# Designing a minibinder along a strand of YbgC

The binder covered an exposed β-strand of the bacterial acyl-CoA thioester hydrolase YbgC, together with the neighbouring loops and the start of a helix. This surface offered backbone groups for strand pairing, aromatic and aliphatic patches, and several charged side chains.

Target sequence: MARSDFDFHFPFRIRYSEVDGQRVVFNAHYLTYFDTAITEFLRSREIGYNDHFSPDTFDFHLVKATVEYKRPIRFDDEIDVCVRIGAAGRSSVTFAIEIHPKGEDALLSTGEIIWVYTDMKAGRSAPVPGWFLERMGWQGA

Starting binder, 73 residues: GKGIELKVVPIPGGDGMSITLQMVRTPDSIRLTIVLNPEYINLSEEQKKEYEELFEKALSIANEELVEFWREN

Co-folded model of the target and the binder:
């Protein structure tokens, strides 16, 4: 089952500022939910983002975001944003994301977020550190 | 349903760099794909701010399409 494929989720309750006049969440906020959930996923694996990555040295950069909007999310809904690593390349990490109503299997949205690890001083991609993938529990395909 | 147009938003002074935004309507969903140019890290701070503004505009356009989709369905 899709929800059972995820060990991690981050809960949100949808706030009034996040919805339009028909009380449906603006699409841009989905990307914020994804980003927040990814950050908390890393934290759950004892990776504090700012402890390891910086725009002055080595950092991740977003290169692709895909969002599928399947059912609307409305004011005061409680949702679970589920995150896992779906793929890792030499310099890239792909996060697979699903949004479900709290504690339910119904699918509200899916996402795919691709990060590229970058040597900021050199201005080019760099290999994703082995310690990062190990800490995140990535075993490969 | 109506096909969703691919929009390419150029980066001023970026020598051909762009944001690619694609929306595809399926029977039960809308899919938004955003691809960012990897050369973003080499832009000046001023160029990065302009790029971020164009990105916000692209998302606003995508939101108008999403709202209309849910009104129709």
């Amino acid at each position: 089952m899709a929800r059972s494929d995820f060990d991690f989720h981050f809960p949100f309750r949808i706030r009034y500022s996040e919805v339009d006049g028909q009380r449906v969440v603006f699409n841009a906020h989905y990307l914020t939910y994804f980003d927040t959930a990814i950050t908390e996923f890393l934290r759950s694996r004892e990776i504090g983002y700012n402890d390891h990555f910086s725009p002055d040295t080595f950092d991740f950069h977003l290169v692709k975001a895909t969002v599928e909007y399947k059912r609307p999310i409305r004011f005061d809904d409680e949702i679970d944003v589920c995150v896992r690593i779906g793929a890792a390349g030499r310099s890239s990490v792909t996060f697979a994301i699903e949004i479900h109503p709290k504690g339910e299997d119904a699918l509200l949205s899916t996402g795919e977020i691709i990060w590229v690890y970058t040597d900021m001083k050199a201005g080019r991609s760099a290999p994703v550190p082995g310690w990062f993938l190990e800490r995140m529990g990535w075993q490969g395909a | 349903g109506k096909g969703i147009e691919l929009k390419v938003v150029p980066i001023p002074g970026g020598d051909g760099m762009s944001i690619t935004l694609q929306m595809v309507r399926t029977p039960d969903s809308i899919r938004l794909t955003i691809v960012l140019n990897p050369e973003y890290i080499n832009l000046s701070e001023e160029q990065k701010k302009e790029y971020e503004e164009l990105f916000e505009k692209a998302l606003s356009i995508a939101n108008e399409e999403l709202v209309e989709f849910w009104r129709e369905n």

The binder's third strand paired with the target backbone from Val63 to Tyr69, while its helix ran past target Phe26 and Asn27 toward Pro72. All structures and outcomes described here came from computation, and none was measured in an experiment. Each design was made from, and compared with, the template, meaning the best design up to that point. Substitutions always refer to the binder.

## The paired strand and the helix beside it

The first design changed Ile30 to Asn and Trp70 to Val, and was predicted to bind worse. Asn30 preserved the backbone hydrogen bond to target Tyr69. The indole of Trp70 had lain against target Val24, Tyr69, Arg71 and Pro72, whereas the small valine reached only Val24 and Pro72. Binder Leu32 also lost contact with Tyr69. Reduced cover of this patch was a plausible cause, though the two substitutions were not separated.

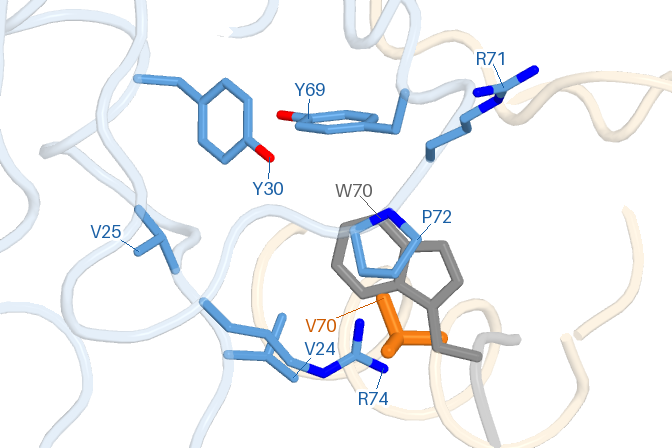
Trp70 to Val near target Val24, Tyr69, Arg71 and Pro72, with the old side chain in gray, the new one in orange and target residues in blue. In every panel, a dashed line is a polar contact in that particular model; the description keeps to bonds found in a majority of the models.

Changing Arg31 to Phe and Ile34 to Gln left predicted binding about the same. Phe31 still touched target Glu68 but gave up arginine's salt bridge to it and the contact with Thr66. Gln34 kept the backbone bond to target Ala65. New hydrogen bonds from binder Ser29 to Glu68 and binder Thr33 to Thr66 may have offset the losses. The starting design remained the template.

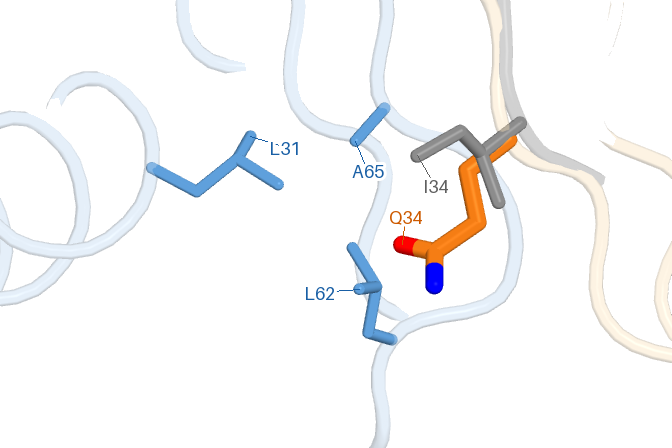
Ile34 to Gln, with target Leu31, Leu62 and Ala65.

The next design combined Ile30 to Leu, Arg31 to Lys, Asn42 to Gln and Leu59 to Thr, with no appreciable change in predicted binding. Leu30 added side-chain contact with target Tyr69, while Lys31 touched Thr66 without bridging to Glu68. Gln42, like the asparagine, only grazed target Gly123, and Thr59 retained the backbone hydrogen bond to target Asn27. Binder Asp28 lost its salt bridge to target Lys70, so gains and losses may have cancelled.

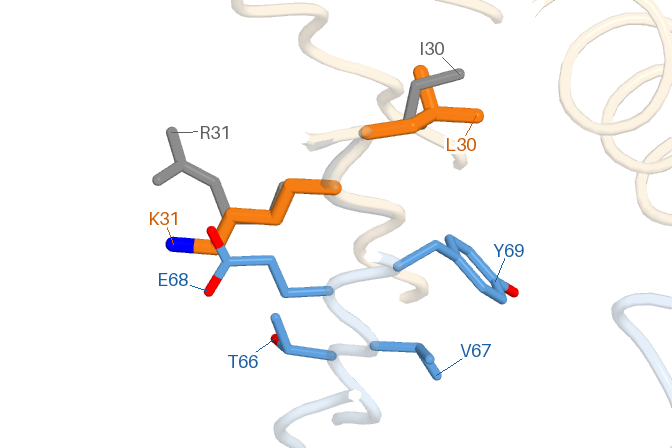
Arg31 to Lys and Ile30 to Leu, opposite the target strand from Thr66 to Tyr69.

With Arg31 to His alone, the binder was predicted to bind about as well as the template. Histidine replaced the salt bridge to target Glu68 with a hydrogen bond and no longer reached Thr66, which accepted a new hydrogen-bonding partner in binder Thr33.

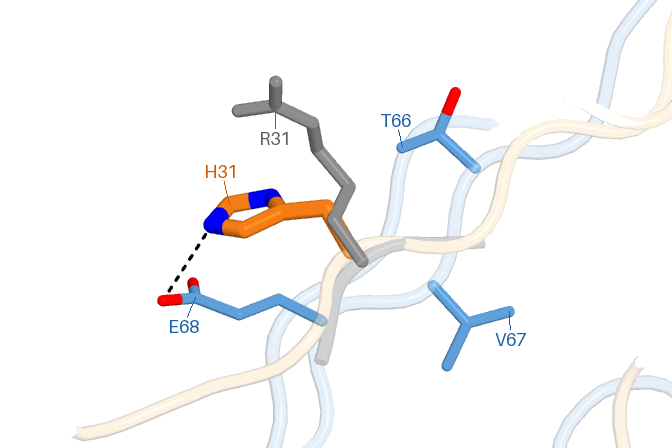
Arg31 to His, facing target Thr66, Val67 and Glu68.

Reversing the charge, Arg31 to Glu, also made little predicted difference. Glu31 rested on target Thr66 and lost contact with the like-charged Glu68, which bonded to binder Ser29 instead. Exposed salt bridges compete with water and often contribute little, which could explain the tolerance at this position.

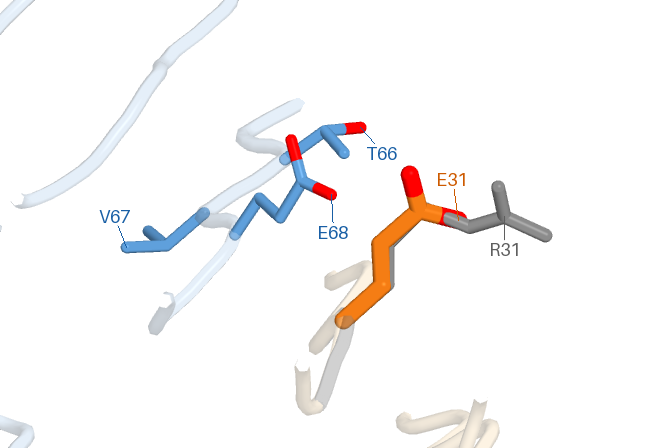
Arg31 to Glu, beside target Thr66 and Glu68.

Asp28 to Ser was likewise predicted to be roughly neutral. Serine only brushed target Tyr69 and Lys70, and the salt bridge to Lys70 disappeared. So did the one between binder Arg31 and target Glu68, as Ser29 again took up a hydrogen bond there. Neither charge pair appeared essential, and the template stayed unchanged.

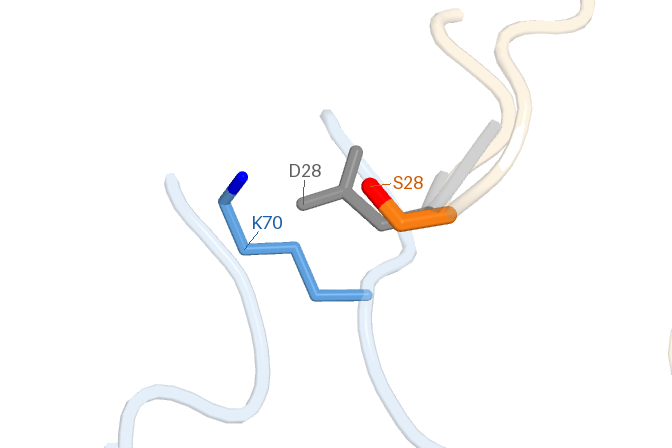
Asp28 to Ser, next to target Lys70.

A design carrying Ile30 to Val, Leu32 to Pro, Asn42 to Gln and Asn63 to Lys was predicted to bind far worse. It gave no reliable bound structure, so its contacts could not be read. In the template, Leu32 paired through its backbone with target Val67, and Asn63 bonded to the backbone of target Asn27. Proline lacks an amide hydrogen and fits poorly within a strand, making it the likeliest suspect, though it was never tested alone.

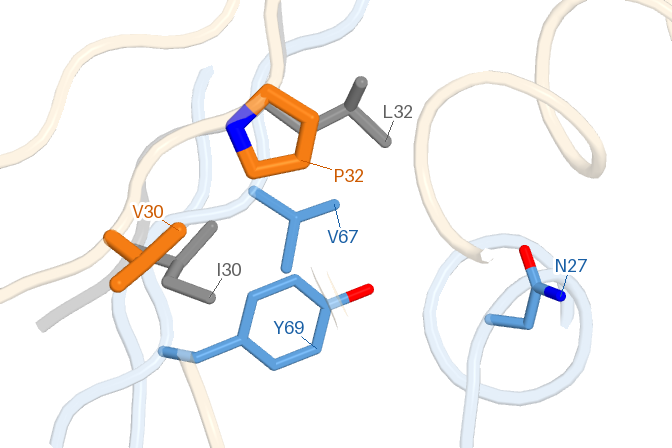
Leu32 to Pro and Ile30 to Val, with target Asn27, Val67 and Tyr69.

Predicted binding worsened when Arg31 to Val, Thr33 to Trp, Phe55 to Met and Leu59 to Thr were made together. Val31 kept only a packing contact with target Glu68, and the bulky Trp33 lay on Thr66, where threonine had touched Lys64. Neither residue at binder position 55 made steady target contact. Thr59 held the backbone bond to target Asn27 and added contact with Ala28. These changes did not single out a cause.

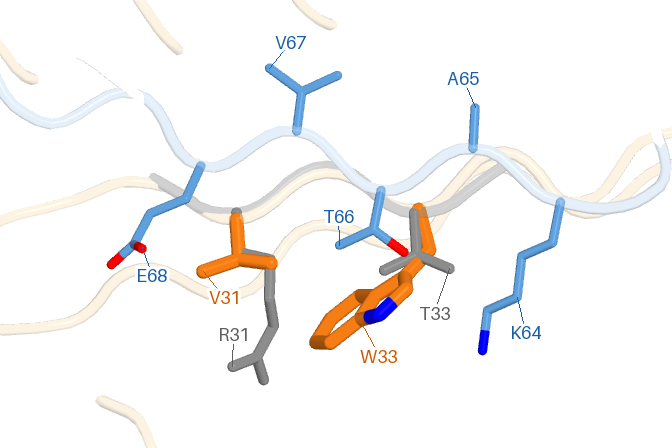
Arg31 to Val and Thr33 to Trp, along the target strand from Lys64 to Glu68.

Ile30 to Leu, this time on its own, was predicted to bind better. Leucine kept the backbone bond to target Tyr69 and also packed against that residue, while binder Leu32 lost its contact there and Trp70 gained one with target Lys70. Leucine branches farther from the backbone than isoleucine, which probably helped it reach the tyrosine. The other substitutions in the earlier combination had apparently masked this benefit. Leu30 was carried into the new template.

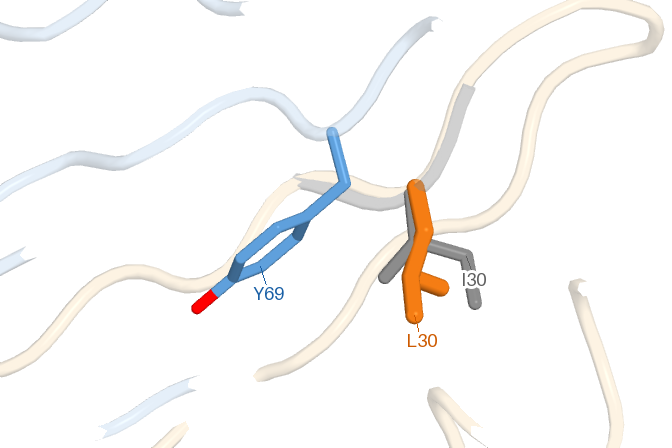
Ile30 to Leu, beside target Tyr69.

## The binder loop and the region around target Asn27

Replacing Asn42 with Val gave a design predicted to bind worse. In the current template, Asn42 lay against target Gly123 and hydrogen-bonded to its backbone. Valine's side chain could not form that bond and made only glancing contact with target Met120 and Gly123. Binder Ile41 lost contact with Gly123 too, suggesting that the loop had loosened.

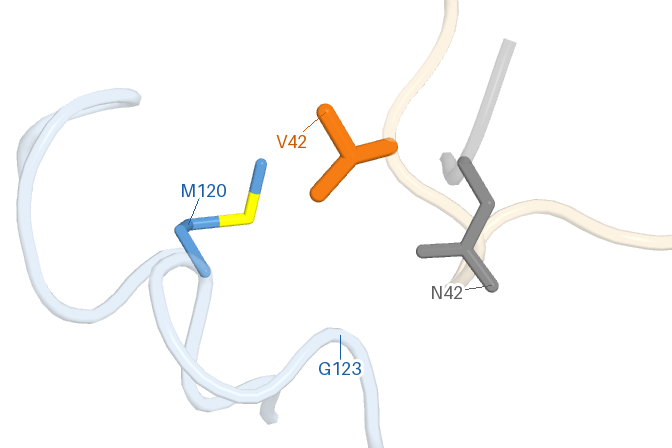
Asn42 to Val, near target Met120 and Gly123.

The combination of Leu32 to Glu, Leu36 to Ile, Ile41 to Pro and Val67 to Arg was predicted to bind better. Glu32 kept the strand pairing with target Val67, packed on Tyr69 and added hydrogen bonds to Asn27 and Tyr69. On the binder helix, Arg67 formed a salt bridge with target Asp20, which valine had scarcely reached. Ile36 preserved leucine's contacts with target Leu62 and Val63. Pro41 touched Gly123 but not target His61 or Thr118, and binder Asn42 lost its hydrogen bond. The new polar contacts may have outweighed these losses, although no substitution could be credited individually. All four entered the template.

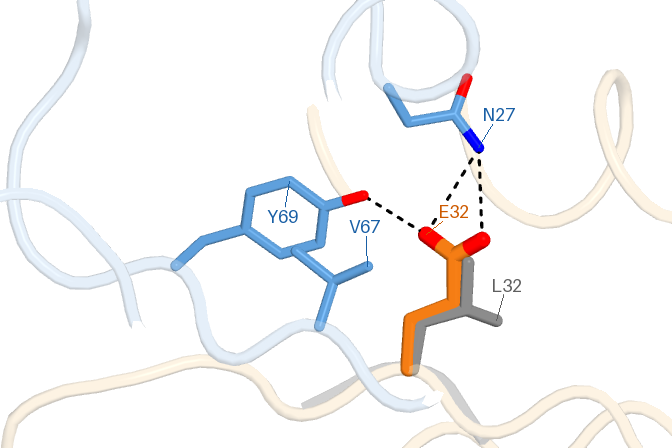
Leu32 to Glu, among target Asn27, Val67 and Tyr69.

Ser29 to Val, Glu32 to Ser, Tyr40 to Asn and Leu66 to Asn together were predicted to bind much worse. Val29 touched target Glu68 and Lys70 but lacked serine's hydrogen bond. Ser32 retained glutamate's hydrogen bonds yet no longer packed on target Tyr69. Asn40 lost tyrosine's contact with target His61, and Asn66 kept Tyr69 but lost Asn27. The backbone bond from binder Leu59 to Asn27 also vanished. Smaller side chains seemed to have thinned the packing in several places at once.

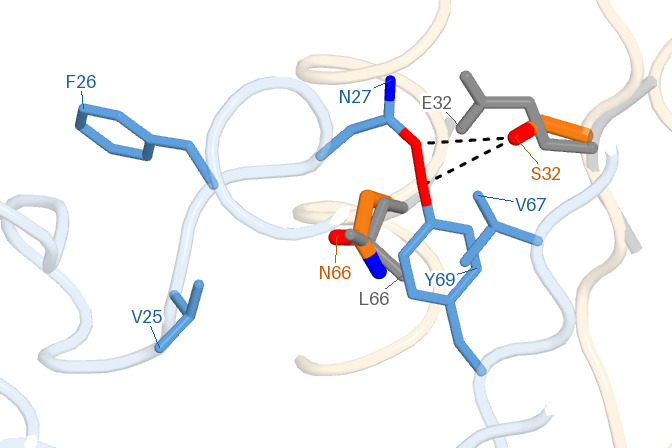
Glu32 to Ser and Leu66 to Asn, around target Phe26, Asn27 and Tyr69.

Another set, Glu32 to Asp, Leu59 to Ala, Arg67 to Thr and Phe69 to Ile, was also predicted to bind far worse. No trustworthy complex emerged. Shorter side chains could have put target Asn27 and Tyr69 beyond the reach of position 32, and Asp20 beyond that of position 67. Binder Phe69 had hardly touched the target, but trimming it and Leu59 might have disturbed the binder's own core. These explanations remained conjecture.

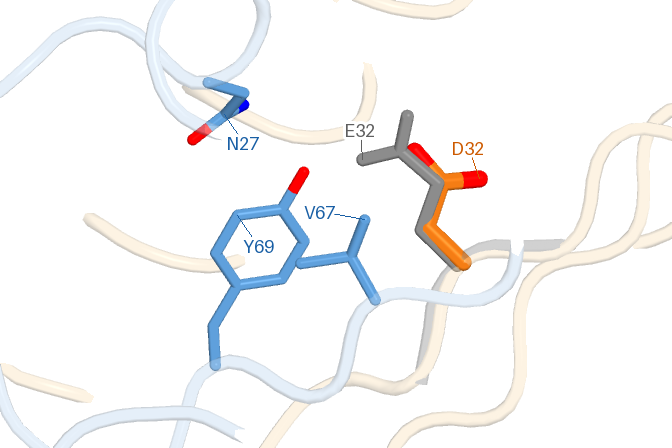
Glu32 to Asp, with target Asn27, Val67 and Tyr69.

Pairing Leu30 to Lys with Leu59 to Met produced a large drop in predicted binding. Lys30 maintained the backbone bond to target Tyr69 but lost the side-chain packing. Met59 kept its own backbone bond and added contacts with target Asn27, Ala28 and Leu31, so extra contacts did not ensure a better design. The result fitted a preference for leucine at position 30, although a cost from methionine could not be excluded. The template was retained.

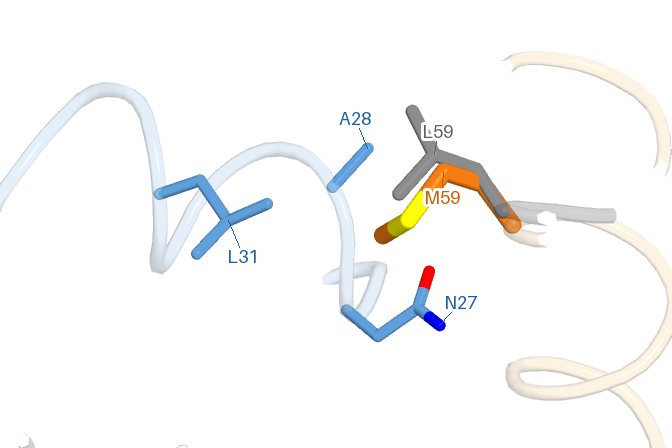
Leu59 to Met, facing target Asn27, Ala28 and Leu31.

## The outer strands and the middle of the helix

Val35 to Thr was predicted to bind about the same and was not kept. Valine had packed on target Lys64, whereas the similarly shaped threonine only skimmed Val63 and Lys64. Binder Thr33 gained a hydrogen bond to target Thr66, perhaps compensating.

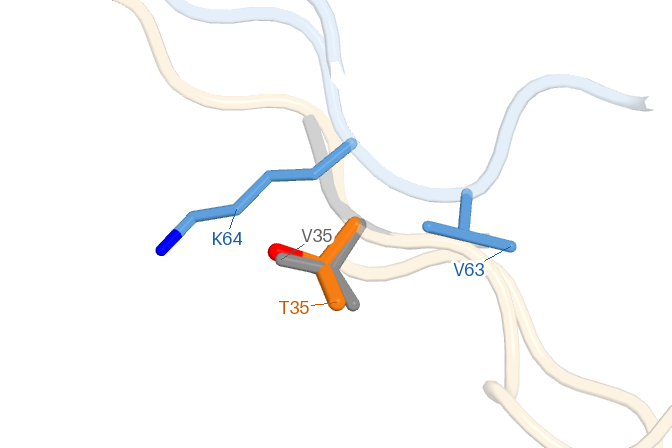
Val35 to Thr, beside target Val63 and Lys64.

With Pro10 to Thr, the design was predicted to bind better. Neither residue, in the binder's first strand, made steady contact with the target. Elsewhere, binder Arg31 gained packing on target Glu68 and Thr33 bonded to Thr66, while Glu32 lost its hydrogen bonds to Asn27 and Tyr69. The contacts gave no clear explanation, though threonine suits strands better than proline and may have steadied the binder's sheet. Thr10 joined the template.

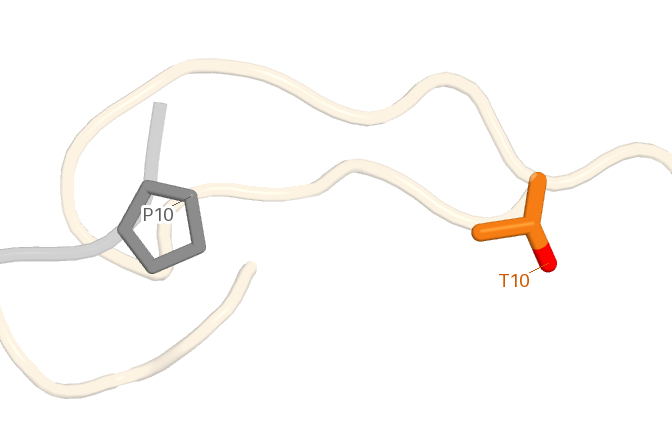
Pro10 to Thr, with the old binder laid onto the new pose and no target residue close enough to be drawn.

Ala62 to Gly with Asn63 to Gln was predicted to bind better, and both were kept. Like alanine, Gly62 made only marginal contact with target Asn27. Gln63 reproduced asparagine's packing on target Phe26 and Asn27 and its hydrogen bond to the Asn27 backbone. Binder Leu59 gained contact with target Ala28, so the helix may have settled differently, but the contribution of each substitution was unresolved.

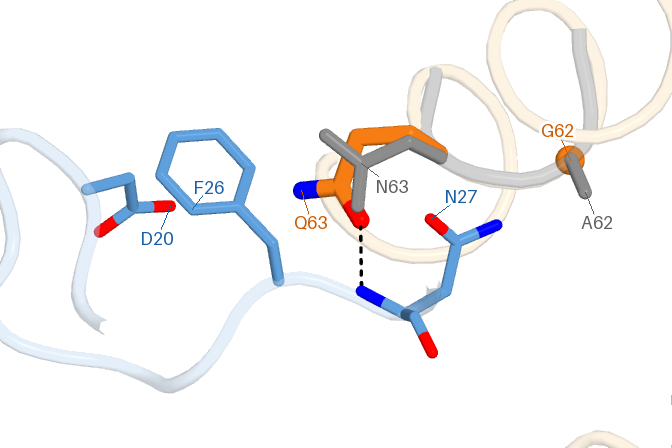
Asn63 to Gln and Ala62 to Gly, near target Asp20, Phe26 and Asn27.

## The interface as a whole

This last template was the best design overall. It was predicted to bind far better than the starting binder, with a confidently modelled interface.

Final binder: GKGIELKVVTIPGGDGMSITLQMVRTPDSLRETIVINPEYPNLSEEQKKEYEELFEKALSIGQEELREFWREN

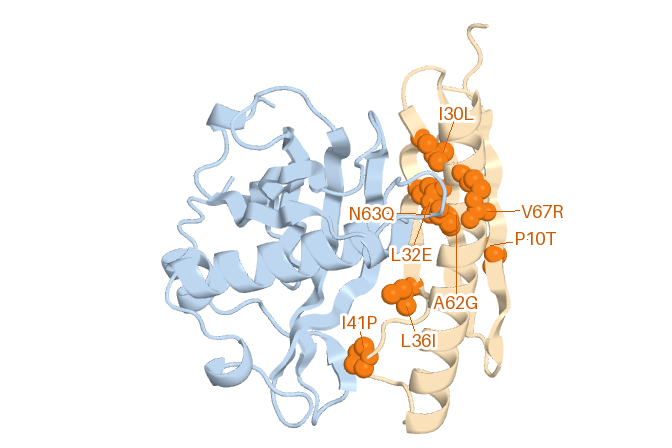
The whole final complex, with the target in pale blue, the binder in pale orange and side chains that differ from the start as orange spheres.

The predictions favored an unbroken binder strand, with positions 30, 32, 34 and 36 pairing through the backbone with target Tyr69, Val67, Ala65 and Val63. Around target Tyr69, they favored side chains with enough reach to pack: leucine at 30, a large aromatic at 70, leucine at 66 and glutamate at 32, whose side-chain hydrogen bonds appeared dispensable. Only the leucine at 30 was tested alone. On the helix, the favored designs bonded to target Asn27 through the backbone of Leu59 and an amide side chain at 63. Away from the interface, threonine was preferred to proline at 10.

Positions 28, 31 and 35 tolerated change, and salt bridges to target Glu68 and Lys70 were predicted to matter little. The predictions argued against valine at 42 where asparagine bonded to target Gly123. With the caution due to combined substitutions, they also disfavored proline or short polar residues at 32, lysine or asparagine at 30, and smaller side chains at 66 and 70.